# Side-chain changes in a minibinder against FlgB

The surface that the binder covers on FlgB, a rod protein of the bacterial flagellar basal body, is helical. It joins a stretch near the start of the chain to a longer one near the end, and mixes nonpolar side chains with polar and charged ones. The binder is a three-helix protein of 63 residues.

Target sequence: MDLINSRTRDIAAMALDGLYERQRAHSANIANAATPGFQRTDVVFEDQLQSIREGYDLKTEIKLQNSDPNLWKKNPKEALEALKRQDPAQLAFLNSDLGKDYKPVVADGFGPSVSTDGNNVVLEEEMLKAAKTGTQYTIVATLLGKSFKGLESVIKGQPS

Starting binder: MSAFEEFEEIVDDVDDPDLRRAMRRQLREARELARAASRGSREERRRAFERYLEAFLEGRRRL

The two are predicted to dock like this:
């Protein structure tokens, strides 16, 4: 399994985690649409994913800038040792786990106050958000599974 | 294109018949939830949400 497939799988898995947590937040908001004083919550994760993707791109740029690009393809161990001798901070970054602290964030959701009891849930909007979020979850999960199964099928299903 | 339209296109491309059936149920219940959210009584909204959540969770288990 090459590095590009691993990165794509990790980012998709993080998106699925975020979408599932968001769906749970919308479900809780819907369940509490009549609860006096209830404040809706949202789940936010896309900016973290963007930062993680940018970090992966930076790792690639560092590898290309700090050594012969053909050396990285041909002898990645020697390229890494050369970088290690030059810049320990860049080596530490290259070895870091960019997704280690990834966590979808539960935040107070803003909405117009629609009742005198302070509840800010607009039930119609929340139900539509729940439907959209669950649909997006299934889209991402299906595309990830299809791509993974497609690779497996090519390796496994050598026919005739 | 709306999320429902994108979902429908992906469902047509799913080879596993059990998964495709579950995804079609999820889409159907999501459309009913949207309709109930706009026009339904309180009880119709609750029932539509419960059916949608069940369909979503069933689809998730098959993935």
């Amino acid at each position: 399994m090459d590095l590009i497939n691993s990165r794509t799988r990790d980012i998709a898995a993080m998106a699925l985690d975020g979408l599932y947590e968001r769906q749970r937040a919308h479900s809780a908001n819907i369940a509490n649409a009549a609860t006096p004083g209830f404040q809706r919550t949202d789940v936010v994760f896309e900016d973290q994913l963007q930062s993680i993707r940018e970090g992966y791109d930076l790792k690639t740029e560092i590898k290309l800038q700090n050594s012969d690009p053909n050396l990285w393809k041909k002898n990645p161990k020697e390229a890494l040792e050369a970088l290690k001798r030059q810049d320990p901070a860049q080596l530490a970054f290259l070895n870091s786990d960019l997704g280690k602290d990834y966590k979808p964030v539960v935040a107070d959701g803003f909405g117009p106050s629609v009742s005198t009891d302070g509840n800010n849930v607009v039930l119609e909007e929340e139900m539509l958000k729940a439907a959209k979020t669950g649909t997006q979850y299934t889209i991402v999960a299906t595309l990830l599974g299809k791509s993974f199964k497609g690779l497996e099928s090519v390796i496994k299903g050598q026919p005739s | 294109m709306s999320a429902f339209e994108e979902f429908e296109e992906i469902v047509d491309d799913v080879d596993d018949p059990d998964l495709r059936r579950a995804m079609r149920r999820q889409l159907r219940e999501a459309r009913e939830l949207a309709r109930a959210a706009s026009r339904g009584s309180r009880e119709e909204r609750r029932r539509a949400f419960e059916r949608y959540l069940e369909a979503f969770l069933e689809g998730r288990r098959r993935l």

All structures and outcomes here are computer predictions, and none has been measured. Each mutant is built on the running best and compared with it. The first running best is the starting binder, which has no reliably modelled position on FlgB.

## Helix 1 and the neighboring helices

F7W+F56K ranks worse than the start. It enlarges an aromatic ring in binder helix 1 and replaces another, in helix 3, with a charged chain. Neither design docks with confidence, so contacts cannot explain the difference.

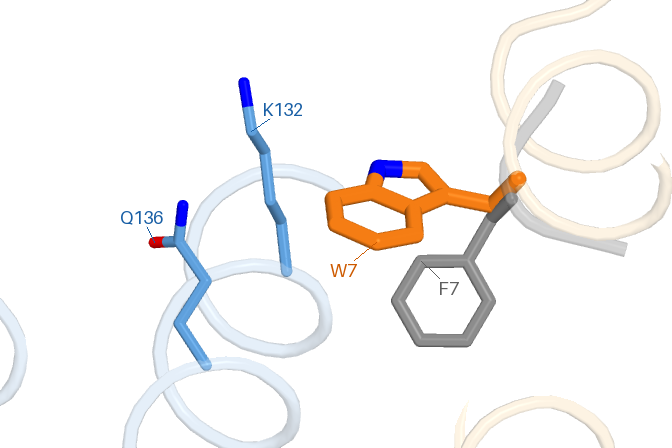
F7W near target Lys132 and Gln136, with the old binder laid onto the new pose, the old side chain in gray, the new one in orange and target residues in blue. Dashes in these pictures mark polar contacts in a single prediction; a bond that most other predictions lack is treated as absent in the text.

I10Y+Y52F is computed to be unfavorable. Helix 1 gains a bulky phenol in place of a branched aliphatic group, while helix 3 loses a hydroxyl. The placement remains uncertain, and the two effects cannot be separated.

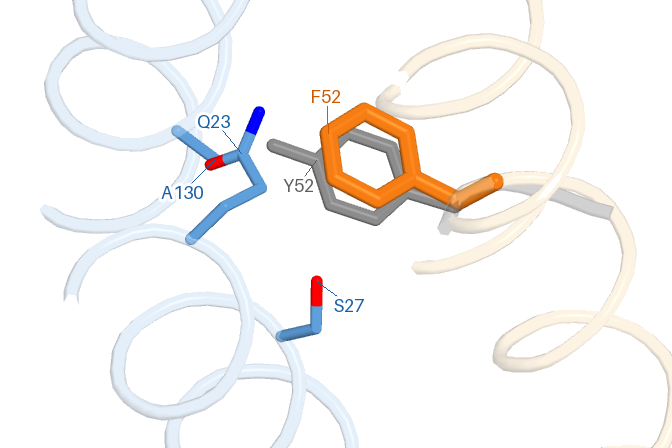
Y52F near target Gln23, Ser27 and Ala130, with the old binder laid onto the new pose.

F4L+E6P is predicted to destabilize the complex. Both changes lie early in helix 1. Proline lacks a backbone amide hydrogen and may disturb that helix, but there is no dependable pose against which to check the idea.

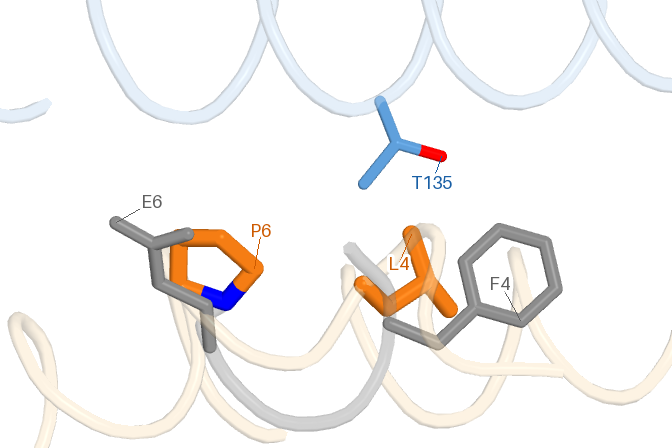
F4L+E6P near target Thr135, with the old binder laid onto the new pose.

F7Y+Q26G ranks below the start. It adds a hydroxyl to the ring at binder position 7 and puts glycine, a poor helix former, in helix 2. Without a settled interface the cause is unclear, and the starting binder remains the running best.

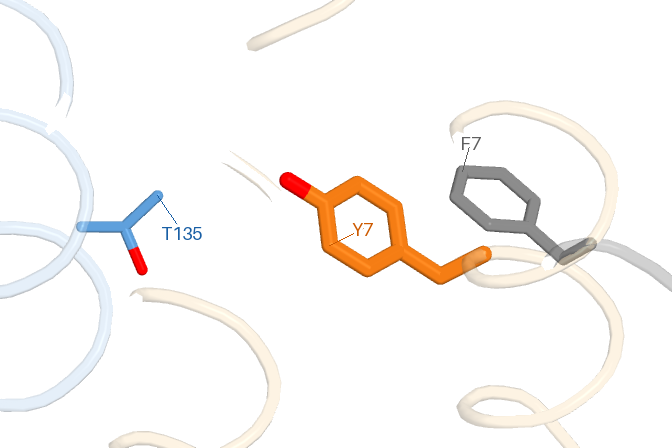
F7Y near target Thr135, with the old binder laid onto the new pose.

F7V is predicted to stabilize the complex and becomes the running best. The binder now has a defined pose, in which Val7 rests against target Ile139. A compact nonpolar side chain plausibly lets helix 1 settle on the target where an aromatic ring does not. Because this change is made alone, the gain belongs to it.

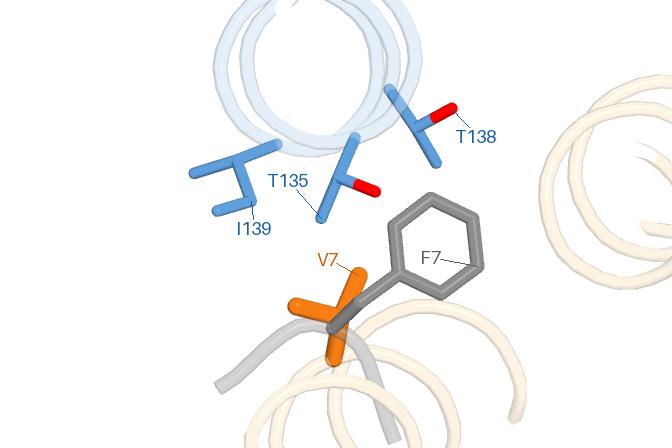
F7V with target Thr135, Thr138 and Ile139.

## The faces of helices 3 and 1

D15T+F49H ranks far worse, and the defined pose is lost. Binder Asp15, in a loop, has no consistent partner on FlgB, whereas Phe49 in helix 3 lies against target Ser27 and Ile30. The smaller, more polar histidine probably covers Ile30 poorly, although losing Asp15 could also affect the binder's fold.

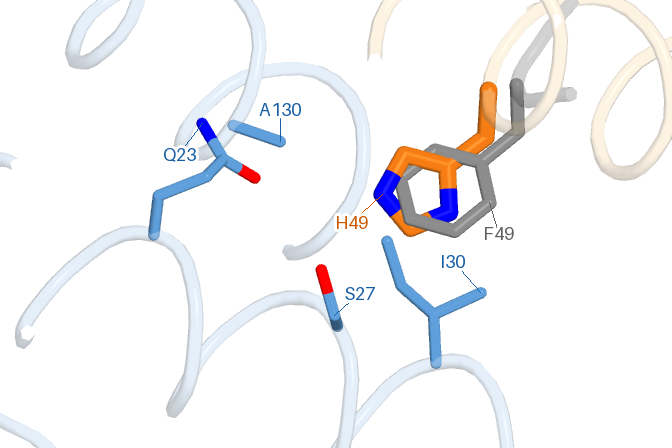
F49H near target Gln23, Ser27, Ile30 and Ala130, with the mutant laid onto the earlier design's pose.

Y52W+L63V is computed to be strongly unfavorable. In the running best, Tyr52 of helix 3 sits against target Gln23 and Gly134, hydrogen bonding to Gln23 and to the backbone of Ala130 and Gly134. The binder's terminal Leu63 covers target Tyr137 and Ala141. The mutant cannot be placed reliably. Tryptophan may be too large for a site so close to the target backbone, but the shortening at position 63 may contribute.

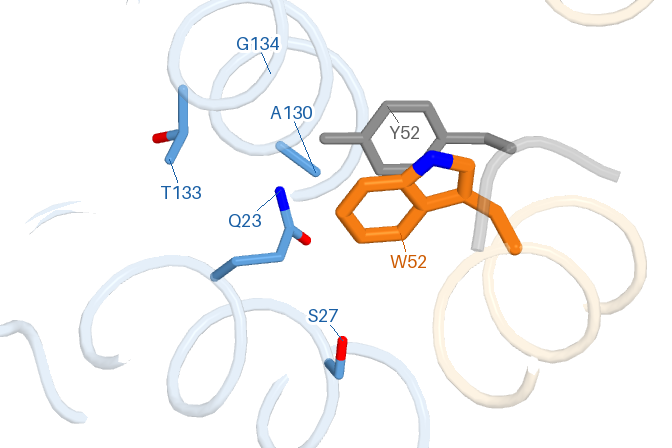
Y52W near target Gln23, Ser27, Ala130, Thr133 and Gly134, with the mutant laid onto the earlier design's pose.

V7L is predicted to destabilize the complex greatly. The contact between binder Val7 and target Ile139 gives way to an uncertain pose. Leucine is only one carbon larger but branches farther from the backbone, so in this background the fit appears sensitive to shape as well as hydrophobicity.

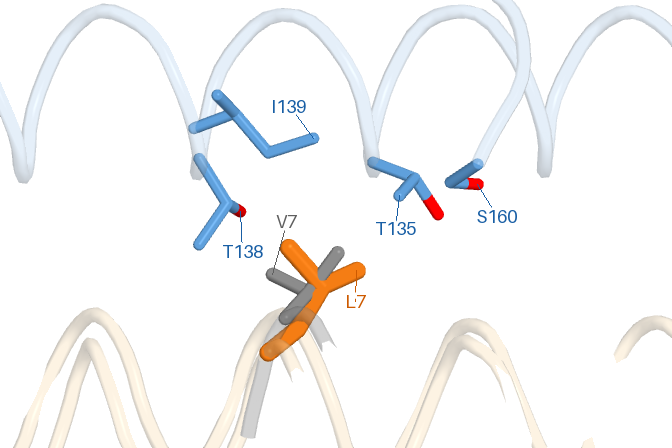
V7L with target Thr135, Thr138, Ile139 and Ser160.

D13E+F49Y ranks better, and both changes are carried forward. Glu13 in helix 1 keeps the salt bridge that aspartate makes with target Lys146. Binder Tyr49 still covers target Ile30, reaches Met127, and hydrogen bonds to Gln23 and Ser27. Unlike histidine, tyrosine retains the benzene ring while adding a polar tip, which suits this mixed patch. That is a plausible source of the gain, though neither change is tested alone.

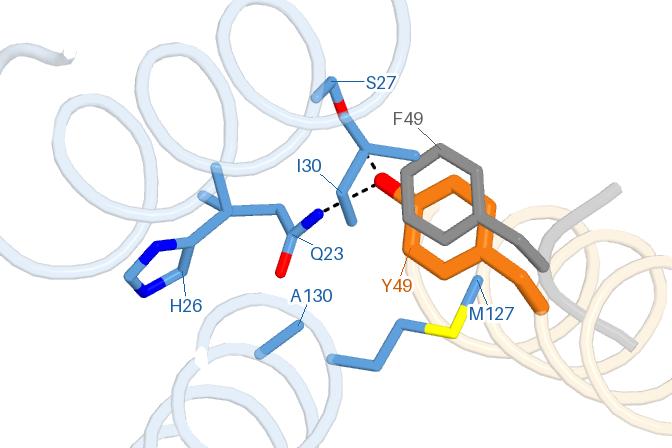
F49Y with target Gln23, His26, Ser27, Ile30, Met127 and Ala130.

## The central strip around target Gly134 and Thr138

M23F+R46I is computed to be favorable, giving a new running best. In helix 2, binder Met23 touches target Thr138, while Phe23 extends over Ala141 and Thr142 as well. Their methyl groups offer a suitable bed for a flat ring. Binder Arg46 in helix 3 has no steady partner, and Ile46 only grazes target Met127. The broader packing may outweigh the loss of a salt bridge between binder Arg45 and target Glu124, but the credit belongs to the pair.

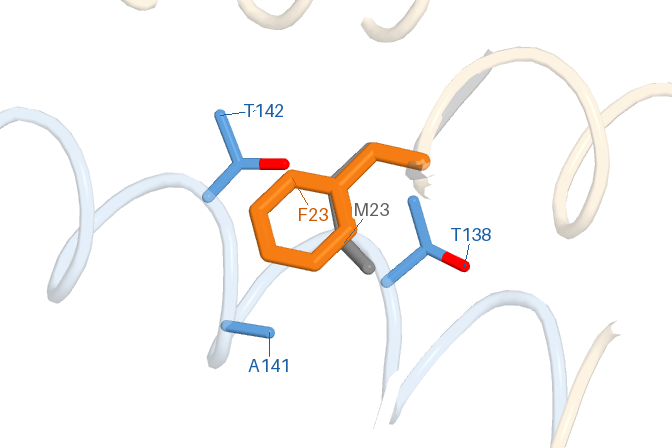
M23F with target Thr138, Ala141 and Thr142.

V7L+L53F ranks about level with the running best and is not kept. The pose shifts, and binder Leu7 meets target Thr135 and Gln136 instead of Ile139. In helix 3, Phe53 packs against target Gln23 and Ser27, which leucine only brushes. Binder Phe4 gains target Ala131 and Lys132, and binder Leu19 gains Lys146. In exchange, binder Ile10 leaves target Thr142, Phe23 leaves Ala141, and the Glu13 salt bridge breaks. Leucine at position 7 is thus tolerated in this setting, with one set of contacts traded for another.

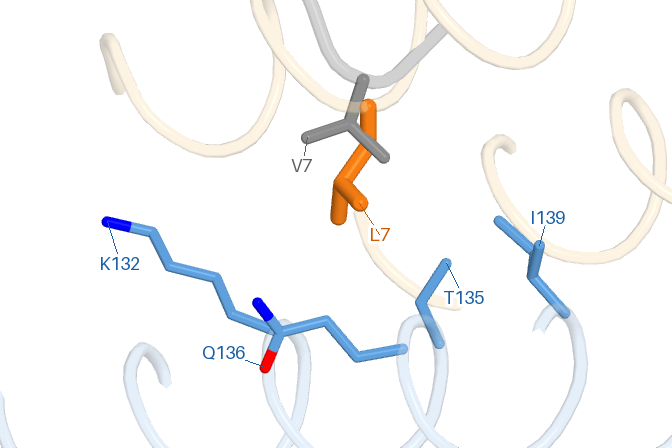
V7L with target Lys132, Thr135, Gln136 and Ile139, the old binder laid onto the new pose.

Q26T+Y52F is predicted to stabilize the complex and takes over as the running best. Binder position 26, in helix 2, stays marginal, its light contact moving from target Tyr137 and Thr138 to Gly134 and Thr138. Binder Phe52 gives up the tyrosine's hydrogen bonds but still lies on target Gln23, Ala130 and Gly134, and adds Ala131. Elsewhere, binder Val7 gains target Thr135 and Val14 gains Thr142, while Ala37 loses Met127 and Tyr49 loses its bond to Gln23.

A plain ring may sit well on these small residues, and the hydroxyl appears dispensable. However, Y52F ranks worse alongside I10Y in the starting background, so it cannot be called beneficial by itself.

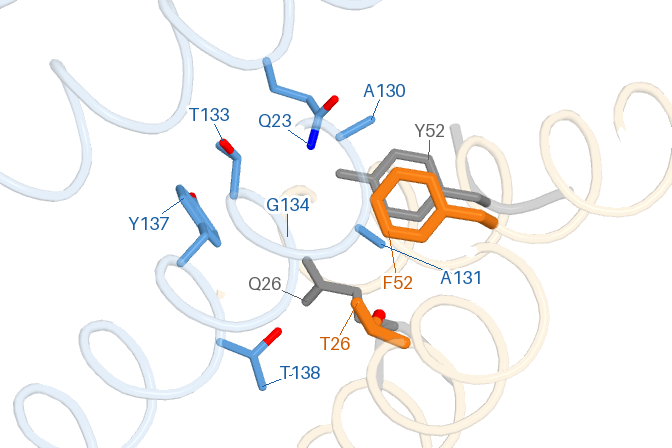
Q26T+Y52F with target Gln23, Ala130, Ala131, Gly134, Tyr137 and Thr138.

## The flanks near target Met127 and Thr142

V7L+A37L is computed to be roughly neutral. Binder Leu7 holds target Ile139 but loses Thr135. In helix 2, Leu37 adds target Met127 to the alanine's contacts with Glu124 and Leu128. Binder Arg45 moves from Met127 to a salt bridge with Glu124, and Leu33 loses target Ala131. Gains and losses seem to cancel, and the running best stands.

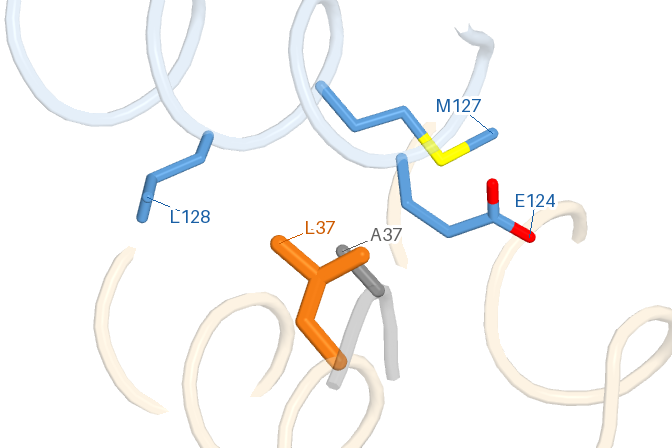
A37L with target Glu124, Met127 and Leu128.

A37L+R45A leaves the ranking essentially unchanged. Binder Leu37 again reaches target Met127, and Ala45 in helix 3 touches that residue as arginine does. Binder Arg42 forms a salt bridge with target Glu124 and joins Ile46 against target Leu123, while Val7 loses Thr135. This flank appears able to rearrange with little net effect, and the mutant is set aside.

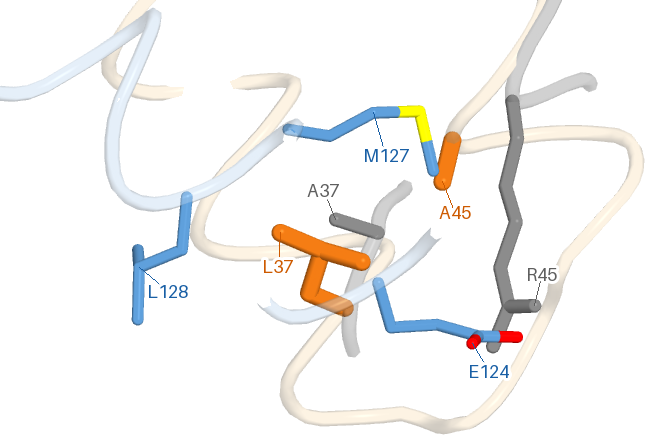
A37L+R45A with target Glu124, Met127 and Leu128.

I10L+L53F is predicted to make little difference to stability and is not retained. In helix 1, Leu10 keeps the isoleucine's contact with target Thr142 and adds Leu143. Binder Phe53 again turns a glancing contact into packing on target Gln23 and Ser27, while Val7 loses Thr135. As in the earlier mutant carrying L53F, added contact does not translate into a better rank.

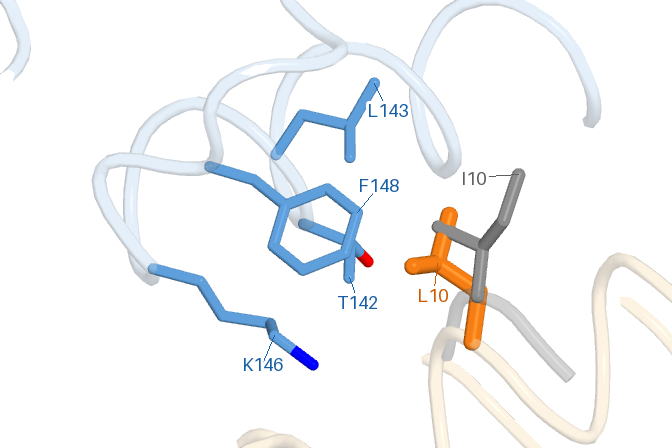
I10L with target Thr142, Leu143, Lys146 and Phe148.

R45K+L63V ranks about the same, so the running best stays. Binder Lys45 preserves both the positive charge and the contact with target Met127. Val63 only skims target Tyr137 and Ala141, where leucine packs fully. Tolerance of valine here suggests that tryptophan is the main liability in Y52W+L63V, although the backgrounds differ.

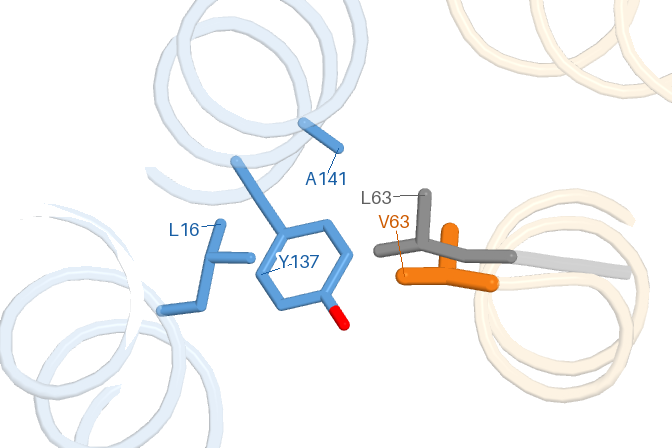
L63V with target Leu16, Tyr137 and Ala141.

L33Y+S38Y is computed to be highly unfavorable and is discarded. In helix 2 of the running best, Leu33 rests on target Met127 and Ala131, and Ser38 lightly touches Glu124 and Leu128. With both replaced by tyrosine, no dependable pose remains. Crowding between binder and target is a reasonable guess, but either ring could be responsible.

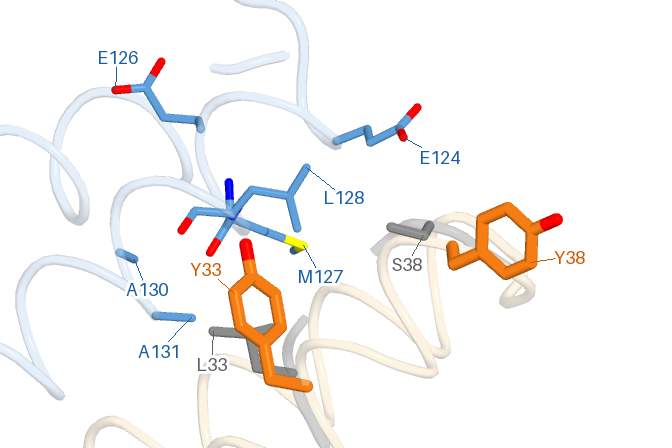
L33Y+S38Y near target Glu124, Met127, Leu128, Ala130 and Ala131, with the mutant laid onto the earlier design's pose.

## The interface as a whole

The best design overall carries F7V+D13E+M23F+Q26T+R46I+F49Y+Y52F. It ranks far better than the start, and its interface is predicted with confidence.

Final binder: MSAFEEVEEIVDEVDDPDLRRAFRRTLREARELARAASRGSREERIRAYERFLEAFLEGRRRL

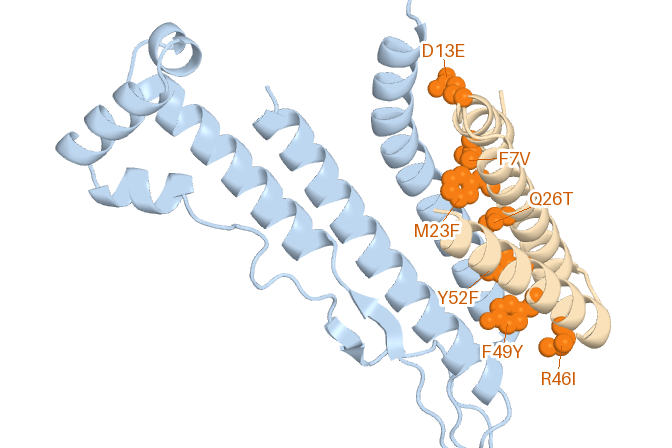
The final complex, with the target in pale blue, the binder in pale orange and side chains that differ from the start as orange spheres.

The predictions favor a mostly nonpolar face running along the FlgB helix from Glu124 to Lys149. At binder position 7 they favor compact valine against target Thr135 and Ile139, the only gain traced to a single change. Aliphatic residues at binder positions 10 and 14 cover target Thr142, and an acidic residue at 13 pairs with Lys146. Binder helix 2 supplies a phenylalanine at 23 over target Thr138, Ala141 and Thr142, with Leu27, Ala30, Leu33 and Ala37 continuing the strip toward target Glu124.

Binder helix 3 bridges the two target segments with aromatic rings. The favored design has tyrosine at 49, packing on target Ile30 and Met127 and hydrogen bonding to Ser27, and phenylalanine at 52 over target Ala130, Ala131 and Gly134. Binder Phe56 and Arg60 lie against target Tyr20 and Tyr137, with Leu63 on Tyr137 and Ala141. Positions 37, 45, 53 and 63 accept some variation without predicted gain.

The predictions argue against aromatic residues at binder position 7, and leucine there is at best neutral. They also disfavor mutants with histidine at 49, tryptophan at 52, tyrosines at 33 and 38, or proline or glycine introduced into the helices, although each is seen only in a paired change. Overall, they favor side chains sized to lie close against the small residues of the FlgB helix, with extra bulk on the flanks bringing no computed benefit.